# Designing a minibinder against a bacterial four helix bundle protein

Target, a bacterial four helix bundle protein: MEKNVKKELDTIKQMVLRWQKSYLGWARDDGGNDYLIEEFSEEISMYVSPLVRRLCENDFLTSFEHHEFMDSCYNQLNELHDLIKIKEAETKTKPKGIWA

Starting binder: LPETLRPWIPLLKAIMSFGEAILNLRKEQREARERGRRADGRERRALEAARETLLRAADRLPDDPEARSWVERARRKFDEVMAAD

The two are predicted to dock like this:
């Protein structure tokens, strides 16, 4: 992988992480968050995936590097799902004012 | 990067920043409702500026159906969040 291509992909990874953090900050602790996972998944598949595919089709990435990069992006989606579930579970297990 | 791919990177960055601005506006709207106040319009203006940057980035691309699809999807999200205000 060329240095300039790696630099741009590293930037995209950081922006995907910023997206994940923004979605987590918007998530409600009382539930109703499934649409956020759907939206984040769509942003990765509709915007990031086609660009990385073009890089692979133009021989800037090997097939392995292409799949490795996309796996990294989808790991951020999986992490968001887990973080939202933790946020929701913490709300359910903390009785308000009862355990003072 | 080849010149045919060079405009795609700025377009992707503009779309990602636009998506962040959508979430910021939604957050401002939720907070304003919870306080019983109107939003002061700061995040709305930021989203409008992000939309202009996105449209300028899209103008630098060849006539590509996928790039048009990206812009159209962003336009629908913009209209949805503005209508909810």
């Amino acid at each position: 992988m060329e240095k300039n291509v790696k630099k741009e992909l590293d930037t995209i990874k950081q922006m995907v992480l910023r997206w994940q953090k923004s979605y987590l900050g918007w998530a409600r602790d009382d539930g109703g968050n499934d649409y956020l996972i759907e939206e984040f998944s769509e942003e990765i598949s509709m915007y990031v995936s086609p660009l990385v595919r073009r890089l692979c089709e133009n021989d800037f990435l090997t097939s392995f590097e292409h799949h490795e990069f996309m796996d990294s992006c989808y790991n951020q989606l999986n992490e968001l799902h887990d973080l939202i579930k933790i946020k929701e579970a913490e709300t359910k297990t903390k009785p308000k004012g009862i355990w003072a | 990067l080849p010149e045919t791919l060079r405009p795609w990177i700025p377009l992707l960055k503009a779309i990602m920043s636009f998506g962040e601005a959508i979430l910021n506006l939604r957050k401002e709207q939720r907070e304003a409702r919870e306080r019983g106040r109107r939003a002061d319009g700061r995040e709305r203006r930021a989203l409008e500026a992000a939309r202009e940057t996105l449209l300028r980035a899209a103008d630098r691309l060849p006539d590509d159906p996928e790039a048009r699809s990206w812009v159209e999807r962003a336009r629908r999200k913009f209209d949805e969040v503005m209508a909810a205000d």

All structures and binding changes here were computed rather than measured, and reflect how a structure prediction model judged each variant's interface.

## 1. K13I and W70L

Binder K13 formed a salt bridge with target E8 and lay against M15, while binder W70 touched target Y47 and hydrogen-bonded to the M46 backbone. With K13I and W70L, predicted affinity fell.

I13 touched target T11 and M15, and L70 stayed against Y47. Neither aliphatic side chain could replace the polar bond it removed, a likely cost that could not be assigned to one mutation.

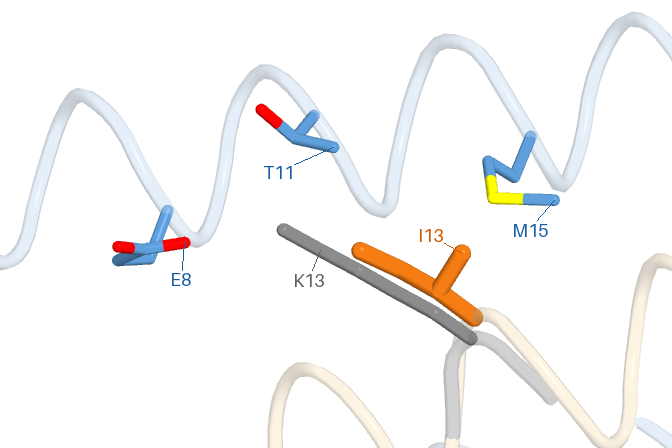
K13I beside target E8, T11 and M15, with the old side chain gray, the new one orange and target residues blue. Each close-up shows one of several predicted models, with close polar atoms joined by dashes; the discussion ignores those that don't recur across predictions.

## 2. M16W, L23E and R26V

Along the first helix, binder M16 touched target M15, V16 and W19, and binder L23 touched target S22, Y23 and W26. Binder R26 lay against target W26 and paired with E39. The triple mutant scored far below the starting design.

No reliable complex was predicted. Crowding at position 16, a charge facing aromatic rings and the loss of a salt bridge were all possible causes.

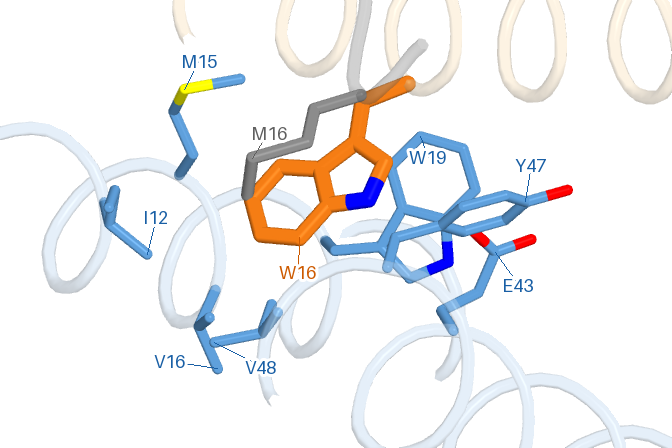
M16W among target residues including M15, V16, W19 and Y47.

## 3. L23V

This mutation shortened the binder leucine facing target S22, Y23 and W26. Predicted binding was weaker than for the starting design.

Valine kept the same partners, so the contacts did not explain the decline.

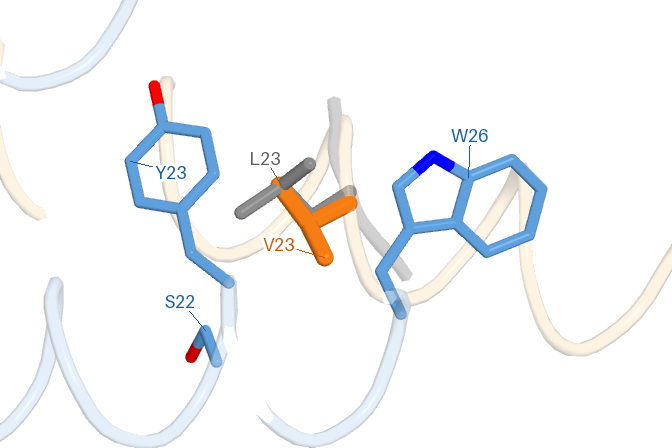
L23V with target S22, Y23 and W26.

## 4. I15V

Binder I15 rested against target Y47, and I15V trimmed it by one carbon. Predicted affinity rose sharply, making this design the current lead.

V15 still touched Y47, but its neighbours gained partners: binder L12 reached target V48, and binder M16 reached target I12 and V48. The smaller side chain may have let the helix settle closer to this hydrophobic surface.

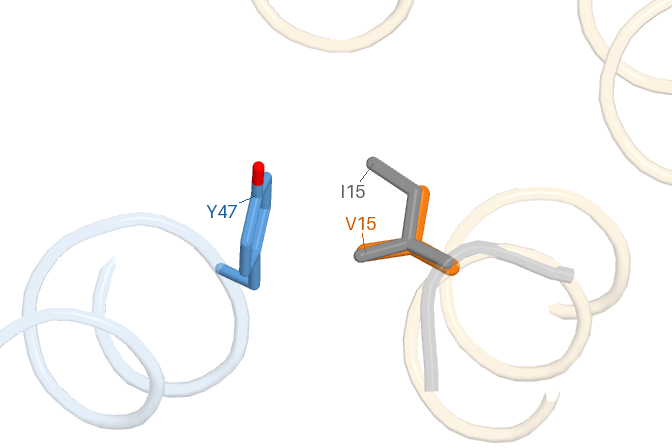
I15V beside target Y47.

## 5. P10A, G19I and L23V

Binder P10 had no lasting target contact, G19 only grazed target W19, and binder L23 faced target S22, Y23 and W26. The design outperformed the current lead in silico, and all three mutations were carried forward.

I19 lay against target W19, E43 and Y47, while binder V23 lost touch with target W26 and binder A10 made no steady contact. Elsewhere, binder E34 paired with target R28, and binder W70 gained a backbone hydrogen bond with target Y47 as binder R73 lost its hydrogen bond there. Filling the space left by glycine plausibly helped, although G19I was not tested alone.

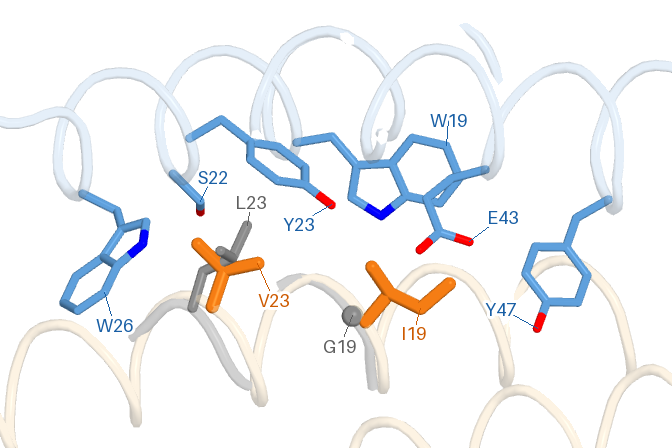
G19I and L23V with target W19, S22, Y23, W26, E43 and Y47.

## 6. L1V, R26W and E66F

Binder L1 touched target E8, binder R26 engaged target W26 and E39, and binder E66 paired with target R54. Replacing all three made predicted binding far weaker than for the current lead.

The binder could not be placed with confidence. Trading the salt bridges to E39 and R54 for bulky, uncharged rings may have contributed.

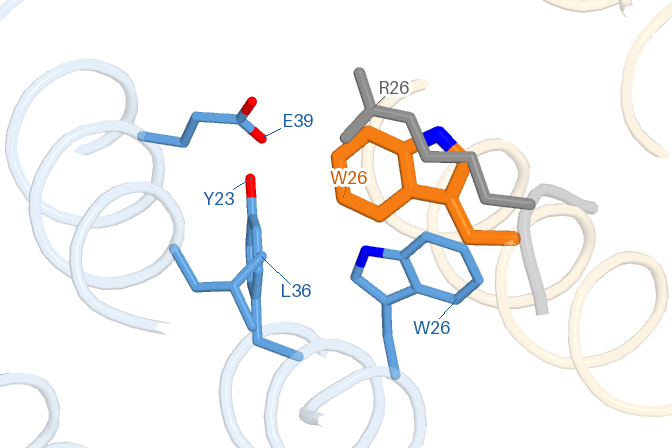
R26W laid onto the earlier design's pose, with target Y23, W26, L36 and E39.

## 7. L1E

Here the binder's first residue, a leucine touching target E8, became glutamate. The design scored below the current lead.

E1 put a negative charge near target E8, suggesting repulsion. Binder W70 also lost its backbone hydrogen bond with target Y47.

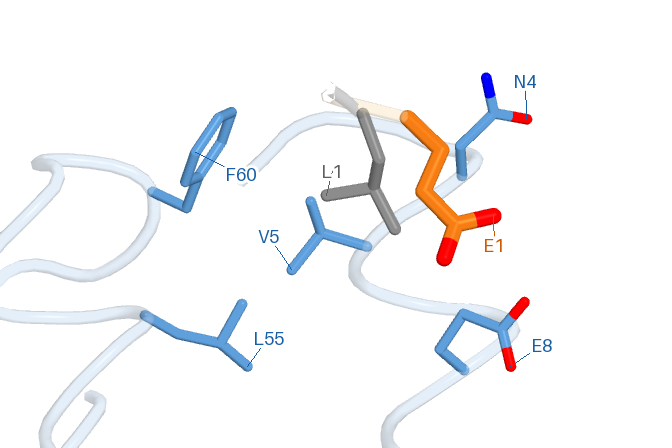
L1E with target N4, V5, E8, L55 and F60.

## 8. T4E and R6L

Neither binder T4 nor R6 held a consistent target contact. After T4E and R6L, predicted affinity was about the same, and the current lead was kept.

E4 brushed target N58, binder L6 stayed uninvolved, and binder E34 lost its salt bridge with target R28. That bridge therefore seemed dispensable.

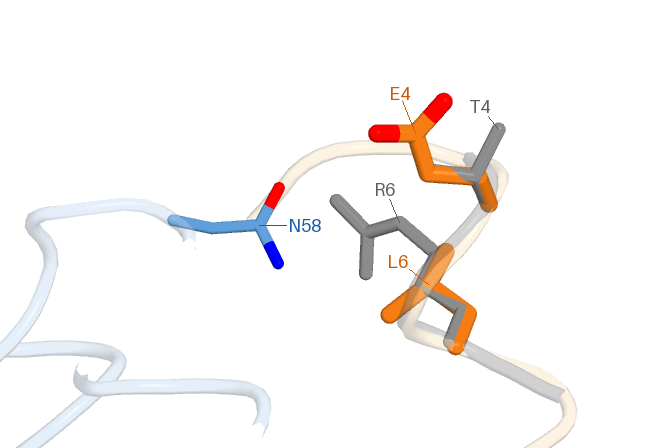
T4E and R6L with target N58.

## 9. T4E, R51H and S69E

T4E was next combined with mutations in the binder's second and third helices, all at positions without a steady target partner. The design scored level with the current lead and was not adopted.

The new residues found no partners either. Binder R73 regained a hydrogen bond to target Y47, perhaps offsetting binder W70's loss of its bond there and its contact with target P50.

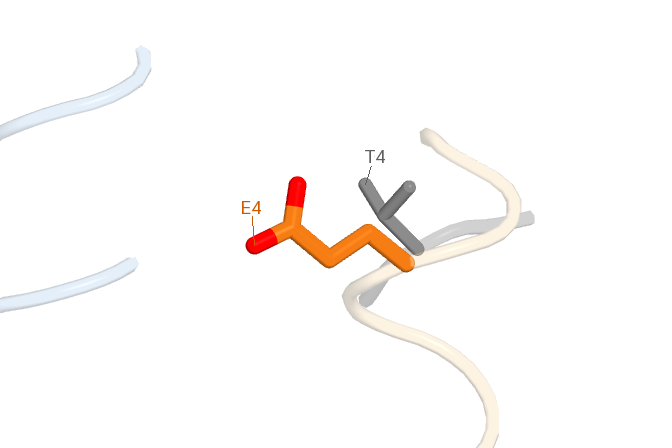
T4E, with no target residue close enough to be drawn.

## 10. M16L and R73V

Binder M16 nestled among target I12, M15, V16, W19 and V48. Binder R73 paired with target E42 and lay along M46 and Y47. With both replaced, predicted affinity fell steeply.

No dependable pose emerged. Branched leucine may have fitted less well than flexible methionine, and valine lacked arginine's reach and charge, but the effects could not be separated.

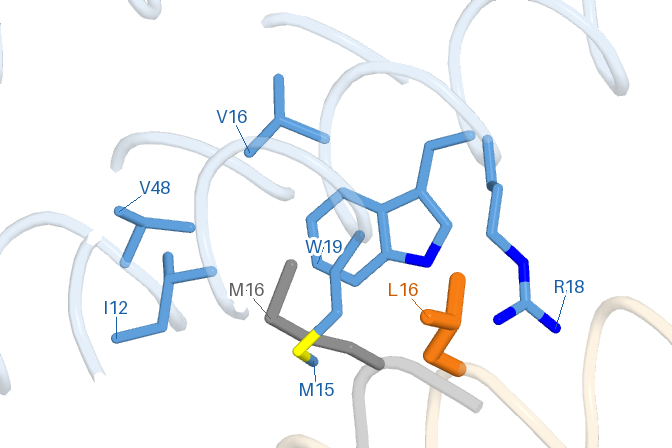
M16L with target I12, M15, V16, R18, W19 and V48.

## 11. F18V and A74V

Binder F18 made no regular target contact, and A74 just reached target Y47. Valines at both positions gave stronger predicted binding, and this design became the current lead.

V74 now sat against Y47, while binder V18 remained out of contact and binder W70 lost its backbone hydrogen bond with Y47. Fuller hydrophobic cover of the tyrosine was a likely benefit, though F18V could also have acted through the binder's own fold.

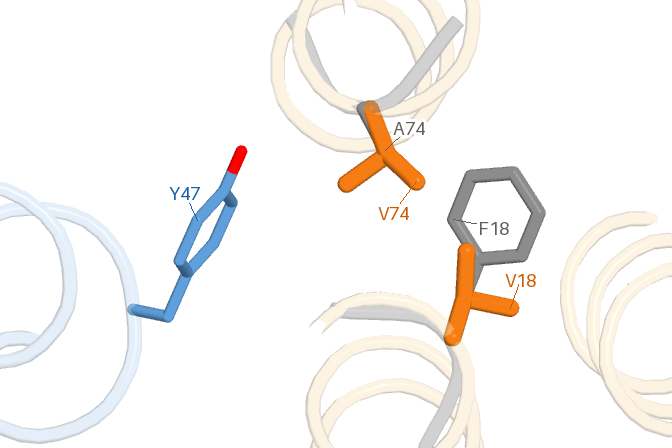
A74V and F18V with target Y47.

## 12. T4E, R56E and F78Y

Binder T4, R56 and F78 all lacked stable contacts with the target. Mutating them left predicted binding essentially unchanged, so the current lead stayed.

Only E4 came near the target, skimming N58. Even the charge reversal at binder position 56 was tolerated, probably because it lay outside the interface.

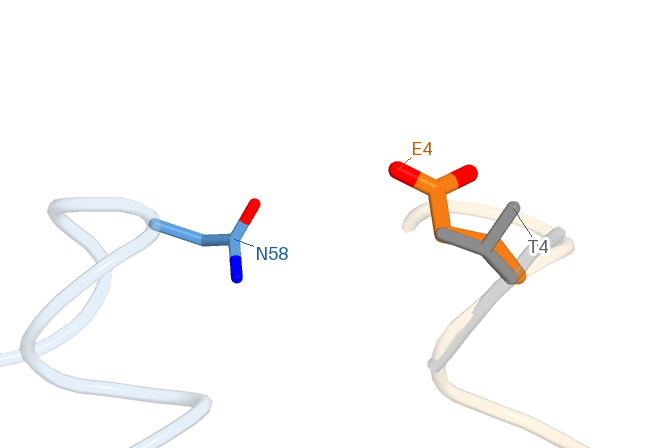
T4E near target N58.

## 13. T4E, S17G and R38P

Binder S17 lightly touched target M15, whereas binder loop residues T4 and R38 had no steady partners. This design roughly matched the current lead in silico and was set aside.

G17 kept the faint contact, binder E4 grazed target N58, and binder P38 remained uninvolved. Glycine tends to destabilize helices, but no such cost was apparent in this prediction.

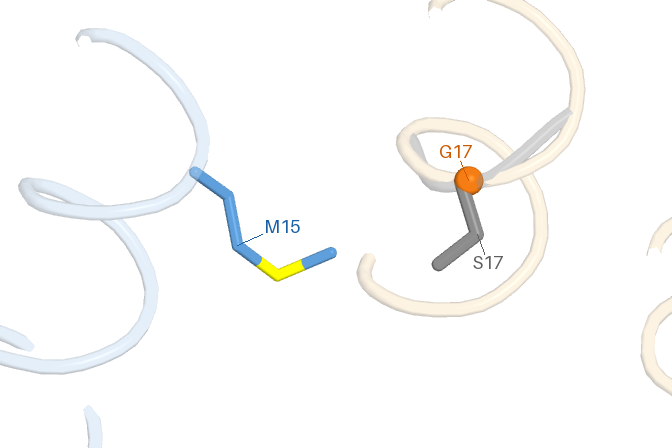
S17G beside target M15.

## 14. L5A, K13R and R73K

Binder L5 lay against target R54, N58 and F60. Binder K13 paired with target E8 and touched T11 and M15, while binder R73 covered target M46 and Y47. The triple mutant underperformed the current lead in silico by a wide margin.

Its placement was too uncertain to read contacts from. Alanine removed much of leucine's hydrophobic surface, a possible cause, and the other swaps preserved charge but not shape.

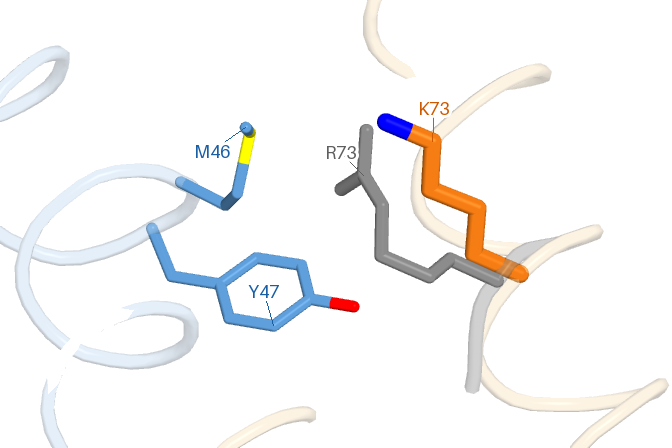
R73K laid onto the earlier design's pose, with target M46 and Y47.

## 15. K77Y

In the current lead, binder K77 formed a salt bridge with target E39. With tyrosine in its place, predicted affinity fell.

Y77 scarcely reached E39, and binder E34 also lost its pairing with target R28. A neutral ring probably suited this acidic patch less well than a flexible, positive side chain.

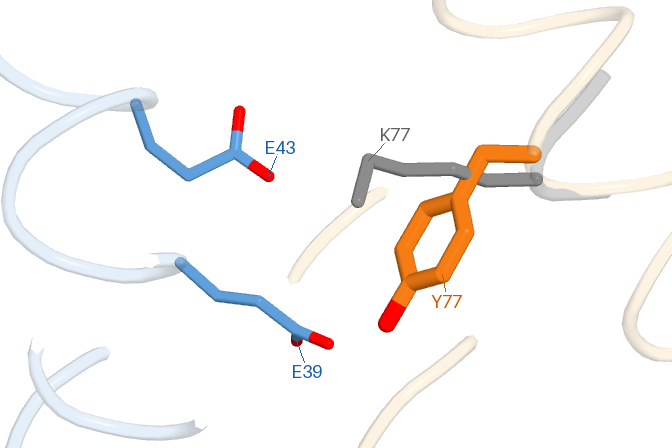
K77Y with target E39 and E43.

## 16. I9M, V23F and R73W

Binder I9 touched target E8 and L51, binder V23 touched target S22, Y23 and W26, and binder R73 touched target M46 and Y47. Predicted binding was much weaker with the three mutations.

The prediction offered no trustworthy arrangement of the chains. Large rings at positions already against the target may have crowded the interface.

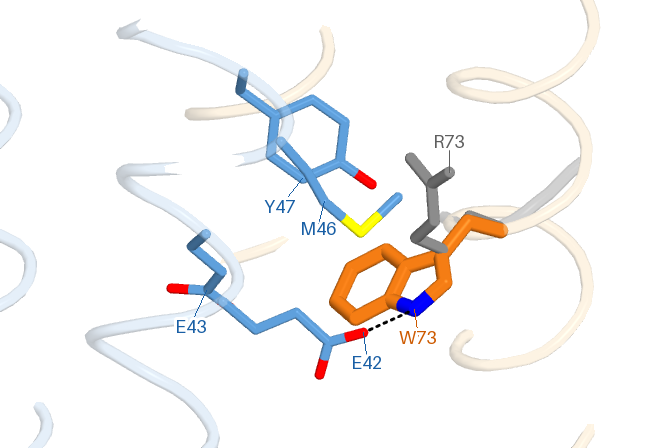
R73W with target E42, E43, M46 and Y47.

## 17. L5G, W8K and K77L

Binder L5 and W8 both leaned on target R54, with L5 also reaching N58 and F60, while binder K77 paired with target E39. The design scored far below the current lead.

The binder adopted a different pose. Its G5 grazed target W26, and its L77 met target K7 and T11. Binder K8 touched target W26, hydrogen-bonded to S22 and approached the like-charged R18. Losing hydrophobic contacts and a salt bridge together probably undermined the original arrangement.

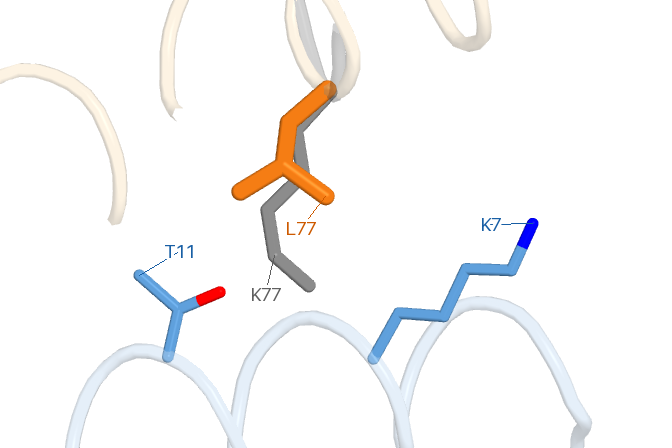
K77L with target K7 and T11, the old binder laid onto the new pose.

## 18. I19V, V23L and D85S

Binder I19 spanned target W19, E43 and Y47, binder V23 met target S22, Y23 and W26, and the binder's terminal D85 had no steady partner. This design underperformed the current lead in silico.

V19 no longer reached target Y47, binder L23 missed target W26, and binder S85 stayed free. The bridge from binder E34 to target R28 also disappeared. Since leucine had scored above valine at position 23 in design 3, shortening I19 was the likelier cause, though it was not isolated.

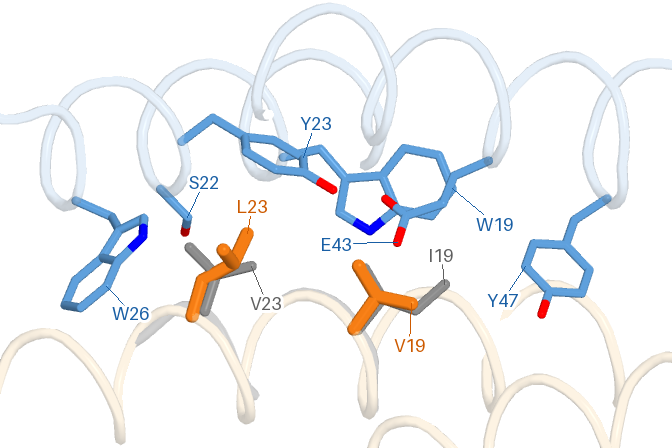
I19V and V23L with target W19, S22, Y23, W26, E43 and Y47.

## 19. P62S and S69E

Binder P62, in a loop, and S69, in the third helix, had no persistent target contacts. Predicted affinity held about steady after both were mutated, and the current lead was retained.

Neither new side chain engaged the target, which probably explained the lack of effect.

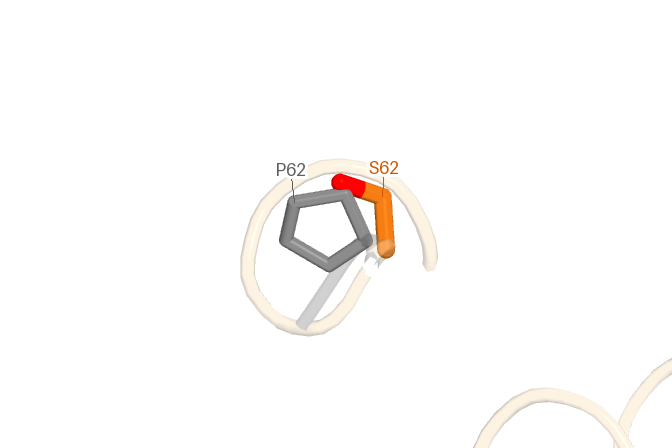
P62S, with no target residue near enough to be drawn.

## What the predictions favored

Design 11 was the best overall, scoring far above the start. It carried P10A, I15V, F18V, G19I, L23V and A74V.

Final binder: LPETLRPWIALLKAVMSVIEAIVNLRKEQREARERGRRADGRERRALEAARETLLRAADRLPDDPEARSWVERVRRKFDEVMAAD

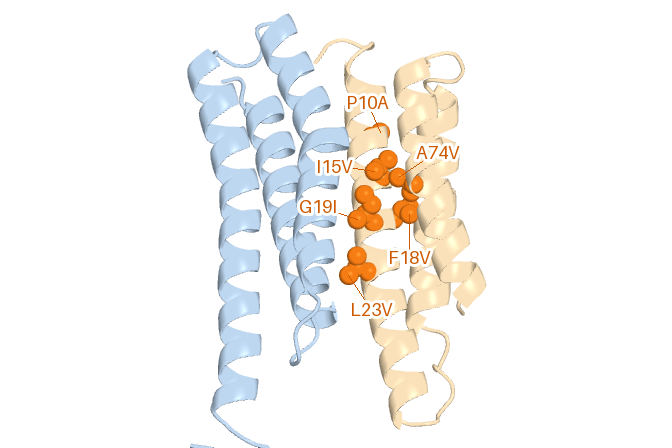
The final complex, with the target pale blue, the binder pale orange and side chains that differ from the start as orange spheres.

The predictions favored a closely fitted hydrophobic face on the binder's first helix. Binder L12, M16 and I19 covered the target surface around I12, W19, Y47 and V48, flanked by binder L5, W8 and I9 on one side and V23 on the other. Size appeared especially important around target Y47: valine at binder position 15 gave the only gain traced to a single mutation, while isoleucine at 19 and valine at 74 added contact within improved combinations. Binder W70 and R73 also lay against this tyrosine.

Around that core, the favored designs used complementary charges: binder K13 with target E8, binder E20 with target R18, binder R26 and K77 with target E39, and binder E66 with target R54. Changes outside the interface mostly mattered little.

The predictions argued against a negative charge near target E8 and against replacing binder K77 with a neutral ring. Less directly, because the mutations came in groups, they also argued against shrinking binder L5, replacing M16 or R73, and placing large aromatic side chains where the binder already met the target.